# Mutating a minibinder against a bacterial DNA repair methyltransferase

The target was a bacterial methylated-DNA–[protein]-cysteine S-methyltransferase.

Target sequence: MQTGDHPLLDQLAGELQAYFNGDLQQFTVPLDTPGTDWQQRVWSELVKIPFGQTTSYGELATRLGNPGGSRAVGLANGRNRVSIVIPCHRVIASDGTLHGYGGGIERKRWLLDHEQTHSSSGLFAGA

Starting binder sequence: MPTKEFMKLLQELFEDVKEARKKGIPAREVLKKMERKVEEKKGDENYPILEEILEQFRFIHENN

The predicted pose of the binder on its target:
Amino acid sequence: MQTGDHPLLDQLAGELQAYFNGDLQQFTVPLDTPGTDWQQRVWSELVKIPFGQTTSYGELATRLGNPGGSRAVGLANGRNRVSIVIPCHRVIASDGTLHGYGGGIERKRWLLDHEQTHSSSGLFAGA
Amino acid sequence: MPTKEFMKLLQELFEDVKEARKKGIPAREVLKKMERKVEEKKGDENYPILEEILEQFRFIHENN
């Protein structure tokens, strides 16, 4: 029996429960997400996107020093196996379309709607 | 916006994690039970997000 596994799973469960209740906007569960240097750089930038906000693939590529690399961002975004904790759903096309979410557009729309509903700016802006 | 049904499903799923901590059940067995519960919801409108949640538990367990 490996007791160390319980604390991380218990923390994840508690934080996900709070996230879906609208009571948590930033995860603290430790992340060890193996991947290429590029993937890890993309994922690191994803965690900086605030709850209830979005950015575009192109804007993210520019921040990463790779202007024109929108497709490469999208590919790394789709390889994220910890999607809610690393918020890959917060990256959308510049025209507002949700294309490119690895888990399906329905899940991405669901998560974005949830965050908009529980965002303080969304509450007062009629979200 | 999470529905009462979705929040109930989440609570049931996470009870297994809390119970396992109290009982010393190995994390791999907890994950198997979670997998069975999520599989039972195949076809449900919430299945895609439940599967996404389960994958996060699997990945964190495998790599942390």

Every structure described here, and every gain, loss or lack of change in binding, was computed rather than measured.

## The helical face and its edges

The first variant changed binder Gly24, which had no stable contact, to Ile, and Phe59, which lay against target Thr33, Pro34, Arg81 and Val82, to Leu. Predicted binding stayed about where it was, and the starting design remained the reference. Leu59 kept target Arg81 and Val82, which may have sufficed.

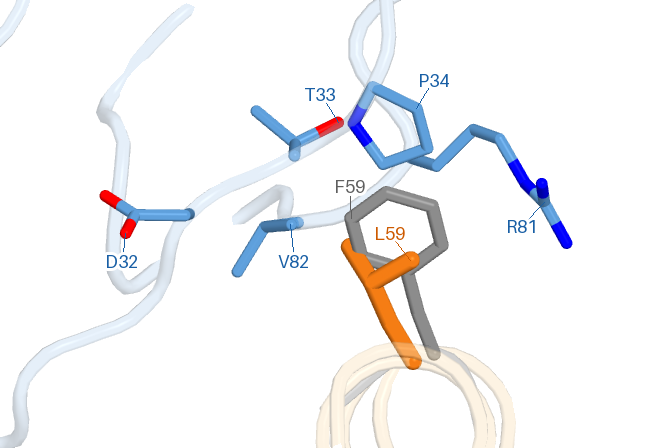
Phe59 to Leu near target Thr33, Pro34, Arg81 and Val82, with the old side chain gray, the new one orange and target residues blue. Each close-up shows one of several predicted models, with close polar atoms joined by dashes; the discussion ignores those that don't recur across predictions.

Binder Phe6, against target Phe20 and Trp110, became Tyr, while Val17, against target Leu9, Asp10 and Ala13, became Gln. The predicted result was a loss of binding. The binder could not be placed reliably, so no contacts explained it.

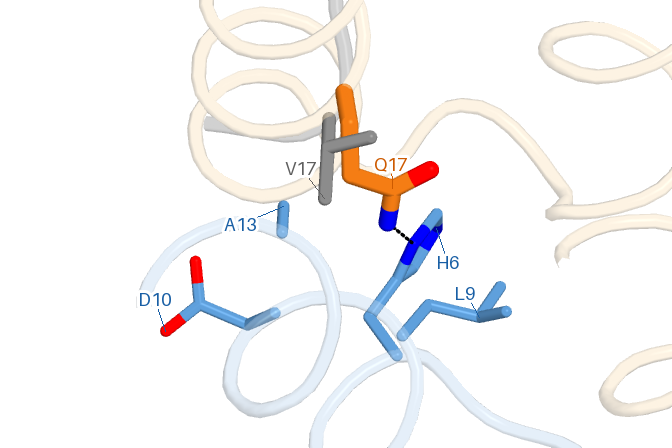
Val17 to Gln, with target Leu9, Asp10 and Ala13.

Binder Glu52 to Leu replaced a residue that touched target Ile84, hydrogen-bonded to Ser83 and Tyr101, and formed a salt bridge with Arg107. With this mutation the modelled hold tightened, and the variant became the reference. Leu52 rested against target Ser83, Ile84 and Arg107, while binder Glu55 took over the salt bridge. Leucine probably filled this site without the cost of stripping water from a charge.

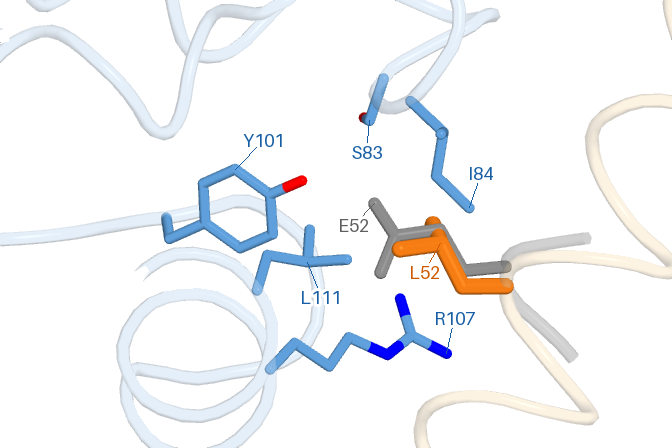
Glu52 to Leu among target Ser83, Ile84, Tyr101 and Arg107.

Binder Lys18 to Glu and Ala27 to Met altered residues that grazed the target, the first at Asp10 and the second at His6 and Leu9. Judged against the reference, the predicted hold was looser. Met27 made fuller contact with both its neighbors, but repulsion between Glu18 and target Asp10 may have outweighed that.

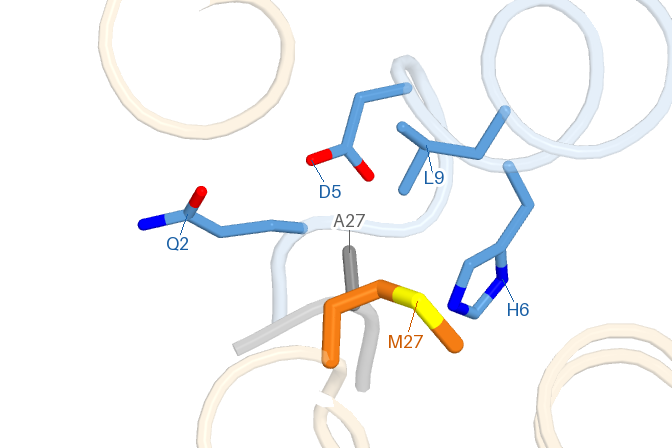
Ala27 to Met beside target His6 and Leu9.

## Around target Arg107 and Gln17

Binder Pro48, whose backbone hydrogen-bonded to target Arg107, became Phe, and Ile53, which touched target Phe20, became Tyr. For this pair, computed binding improved, and both were carried forward. Phe48 kept the backbone bond and lay against target Glu106, Arg107 and Trp110, while Tyr53 met target Leu16. The rings plausibly covered more surface, though their contributions could not be separated.

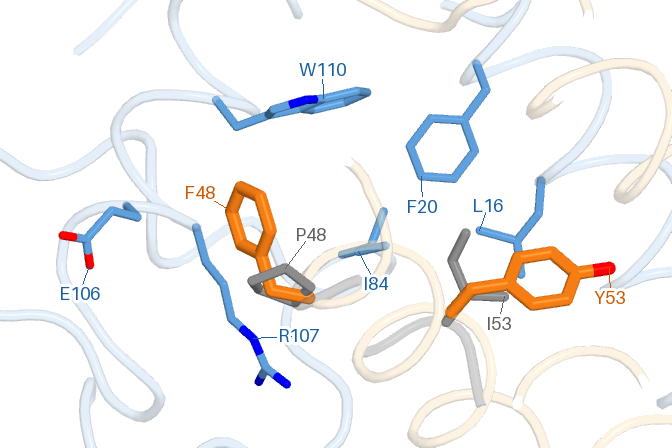
Pro48 to Phe and Ile53 to Tyr, with target Leu16, Phe20, Arg107 and Trp110.

Binder Met1, against target Asp113, became Ser, and Phe14, against target Ala13, Gly14 and Gln17, became Arg. The result was an improvement in predicted binding and a new reference. Ser1 only brushed the target, whereas Arg14 retained target Ala13 and Gly14 and hydrogen-bonded to Gln17. Arginine's long stem and polar tip seemed suited to this patch, although Ser1 may also have contributed.

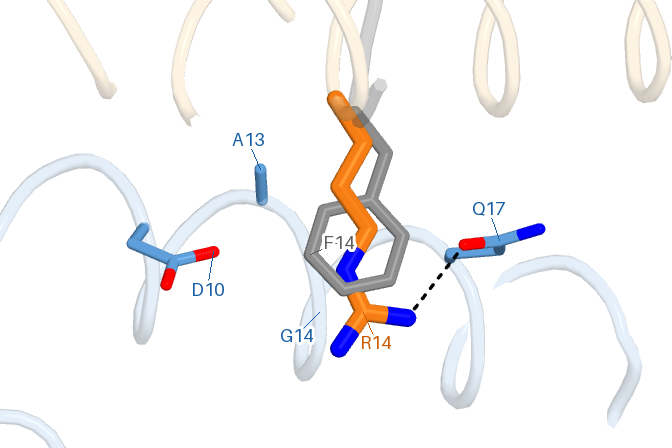
Phe14 to Arg beside target Ala13, Gly14 and Gln17.

Binder Arg14, with those contacts, was changed to Glu, and Phe59, now against target Thr33, Arg81 and Val82, to Leu. The modelled hold loosened. Glu14 kept only target Ala13, and Leu59 lost target Thr33. Because Leu59 had been tolerated earlier, the likelier cause was Glu14, which gave up a hydrogen bond and put negative charge near target Asp10.

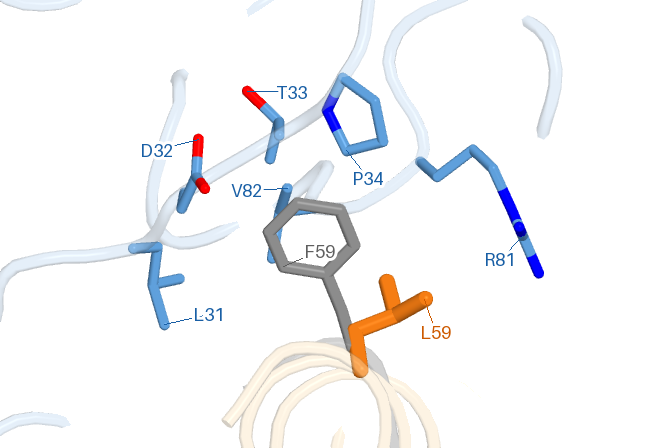
Phe59 to Leu, with target Thr33, Arg81 and Val82.

The same binder residues were then mutated differently, Arg14 to Leu and Phe59 to Ile. Compared with the reference, the predicted hold was weaker. Leu14 touched target Ala13, Gly14 and Gln17 without the hydrogen bond, and Ile59 missed target Thr33. Either loss could have mattered.

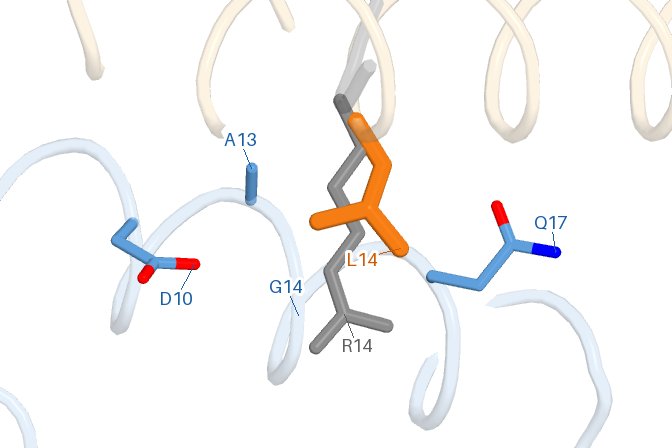
Arg14 to Leu beside target Ala13, Gly14 and Gln17.

## The charged rim at target Asp10 and Arg81

Binder Arg21, which touched target His6 and Pro7 and paired with Asp10, became Ser, while Tyr53, against target Leu16, became Phe. Here computed binding worsened. Phe53 preserved its contact, but Ser21 reached only target His6, suggesting that the long, salt-bridging side chain had been useful.

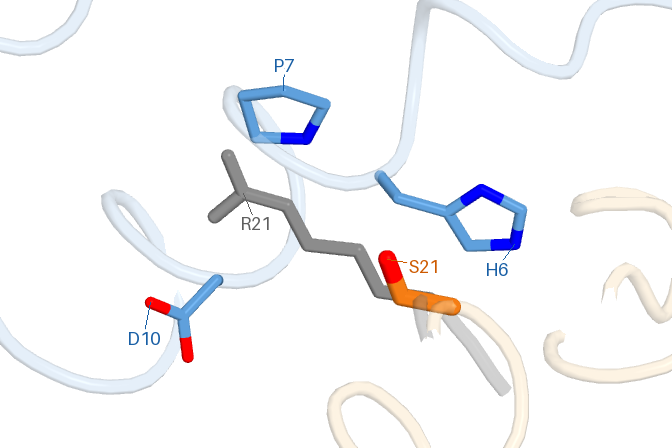
Arg21 to Ser, with target His6, Pro7 and Asp10.

Binder Phe59 to Leu, beside target Thr33, Arg81 and Val82, was combined with Glu62 to Lys, at a salt bridge to target Arg81. The predicted consequence was a loss of binding. Leu59 merely grazed target Asp32, and Lys62 found no lasting partner. The charge reversal probably released this end of the helix from the arginine.

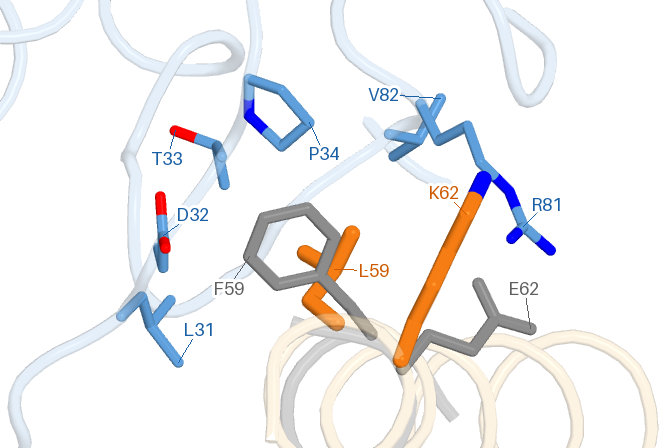
Phe59 to Leu and Glu62 to Lys near target Asp32, Thr33, Arg81 and Val82.

## The hydrophobic center and its flanks

Binder Pro2, against target Phe20, Trp110 and His114, became Tyr, and Phe57, against target Leu9, Leu12, Ala13 and Leu16, became Ile. With these mutations the modelled grip slackened. Tyr2 made no persistent contact, and Ile57 fell short of target Leu9, so lost packing at either site could have been responsible.

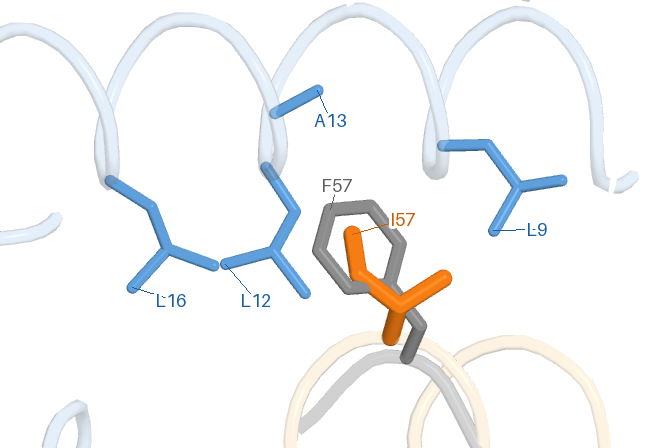
Phe57 to Ile among target Leu9, Leu12, Ala13 and Leu16.

Binder Glu55 to Gly came with Gln56 to His. Glu55 had paired with target Arg107, while Gln56 had nestled among target Leu12, Leu16, Val82 and Ile84, hydrogen-bonding to the backbone of Ser83, Ile84 and Val85. Against the reference, the predicted hold was far looser. The binder shifted, Gly55 lost the salt bridge, and of those backbone bonds His56 kept only that to Ser83. The ring probably could not mimic glutamine's amide, and glycine may have destabilized the helix.

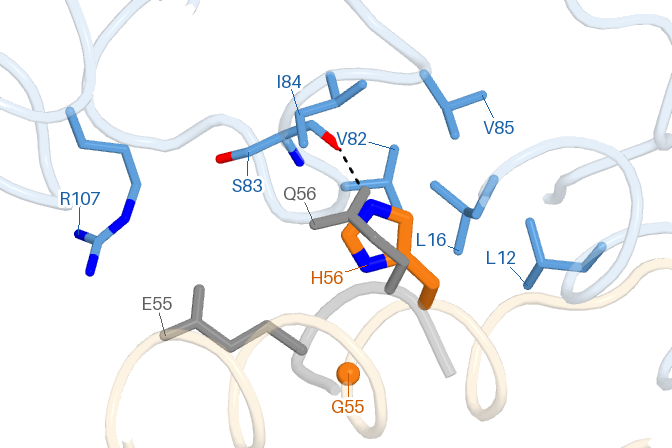
Glu55 to Gly and Gln56 to His, with target Ser83, Ile84, Val85 and Arg107.

Binder Phe48, against target Glu106, Arg107 and Trp110, became Ile, and Leu52, against target Ile84 and Arg107, became Phe. In this case computed binding declined. Ile48 lost target Trp110. Phe52 added target Ser83 and Leu111, but its bulk may have disturbed binder Glu55 and Gln56, which lost a salt bridge and a hydrogen bond respectively.

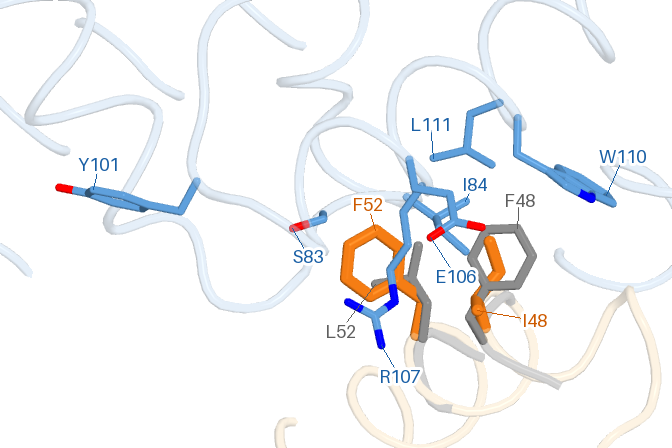
Phe48 to Ile and Leu52 to Phe near target Ile84, Arg107, Trp110 and Leu111.

Binder Lys18, which skimmed target Asp10, became His, and Phe48, on the patch just described, became Gln. The result was essentially no change in predicted binding, and the reference was retained. His18 hydrogen-bonded to target Asp10 and Gln48 to target Arg107, perhaps offsetting the lost aromatic packing.

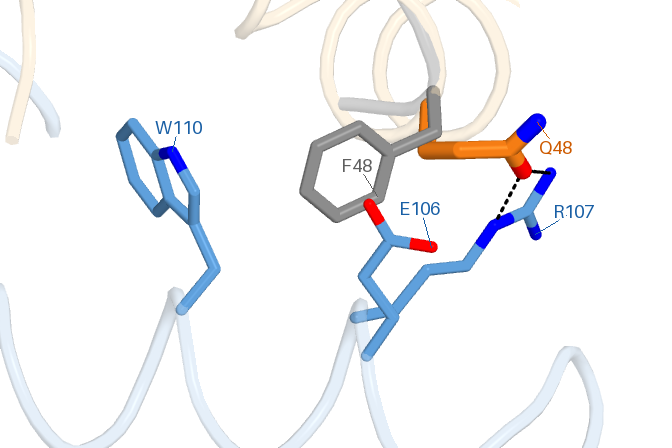
Phe48 to Gln beside target Glu106, Arg107 and Trp110.

Binder Ile49, which contacted target Phe20, Arg107 and Trp110, was mutated to Leu. With this change alone, the modelled hold loosened. Leu49 kept only target Trp110, and binder Asn46 and Phe48 lost hydrogen bonds to the target. Since the two side chains are isomers, shape apparently mattered more than size.

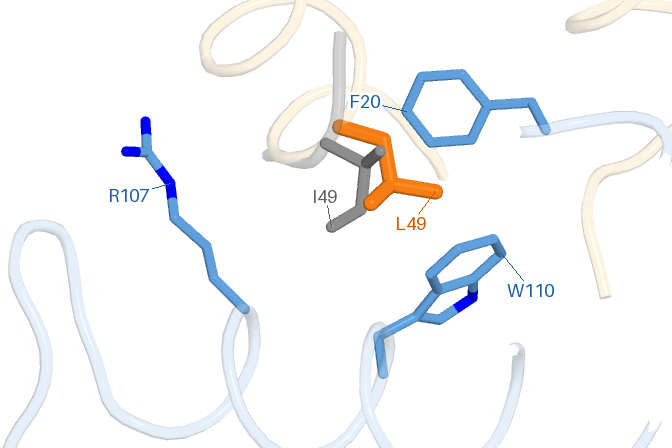
Ile49 to Leu, with target Phe20, Arg107 and Trp110.

Binder Ala20, in slight contact with target His6, became Gln, and Tyr53, against target Leu16, became Arg. Relative to the reference, the predicted hold was much weaker. The binder moved, Gln20 had no stable partner, and Arg53 lay near target Arg81. A charge at a hydrophobic site, together with repulsion between the arginines, was a plausible cause.

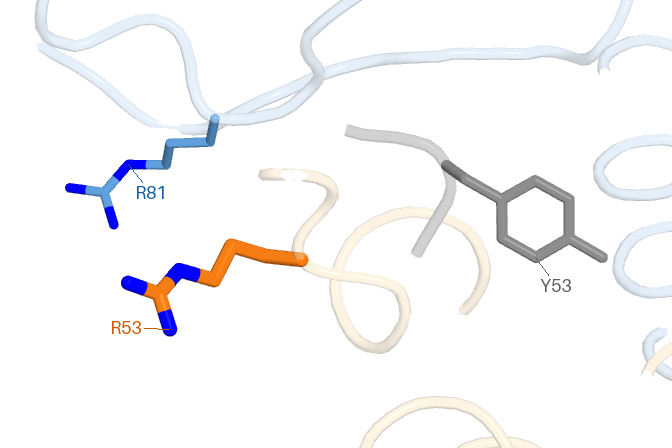
Tyr53 to Arg near target Arg81, with the old binder superimposed on the new pose.

Binder Arg14 to Phe and Tyr53 to Ile restored starting residues, the first at target Ala13, Gly14 and Gln17 and the second at target Leu16. Computed binding worsened. Phe14 touched only target Ala13, and Ile53 returned to target Phe20. Target Gln17 lost its hydrogen bonds from binder positions 11 and 14, which may explain part of the decline.

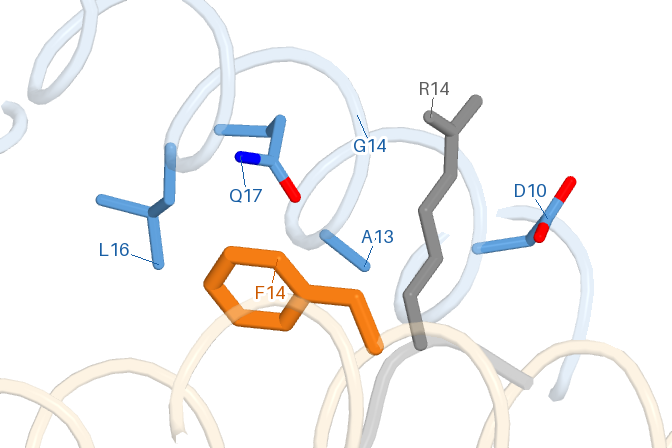
Arg14 to Phe beside target Ala13, Gly14 and Gln17.

## The whole interface

The best design carried Met1 to Ser, Phe14 to Arg, Pro48 to Phe, Glu52 to Leu and Ile53 to Tyr, and was predicted to bind far better than the start.

Final binder sequence: SPTKEFMKLLQELREDVKEARKKGIPAREVLKKMERKVEEKKGDENYFILELYLEQFRFIHENN

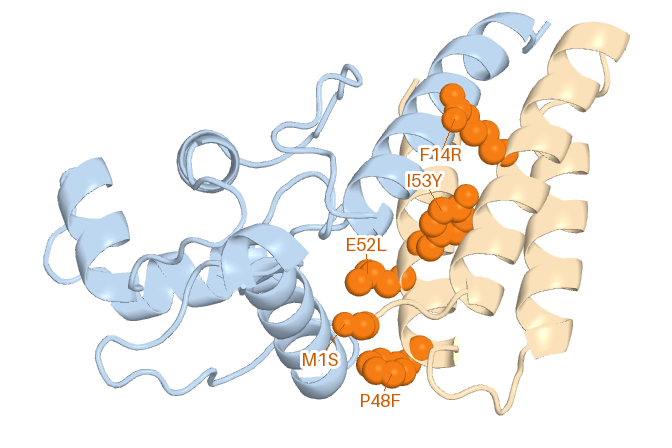
The final complex, with the target pale blue, the binder pale orange and the mutated side chains as orange spheres.

The predictions favored a closely fitted hydrophobic center on the binder: Leu52 against target Ile84, Ile49 against target Phe20 and Trp110, and aromatic residues at 53 and 57 against target Leu16. Only positions 49 and 52 were tested alone. Within this center, the favored design kept Gln56 bonded to the backbone of target Ser83 to Val85.

Around it, the predictions favored long polar binder residues: Arg14 for target Gln17, Arg21 for target Asp10, and Glu55 and Glu62 for target Arg107 and Arg81. Binder Pro2, Phe48 and Phe59 supplied outer packing, although Gln48 and Leu59 were each tolerated in one pairing. The changes to avoid were those accompanying the largest predicted losses, namely charge at 53 or replacement of Glu55 and Gln56 together, followed by charge reversals at the rim and altered branching at 49.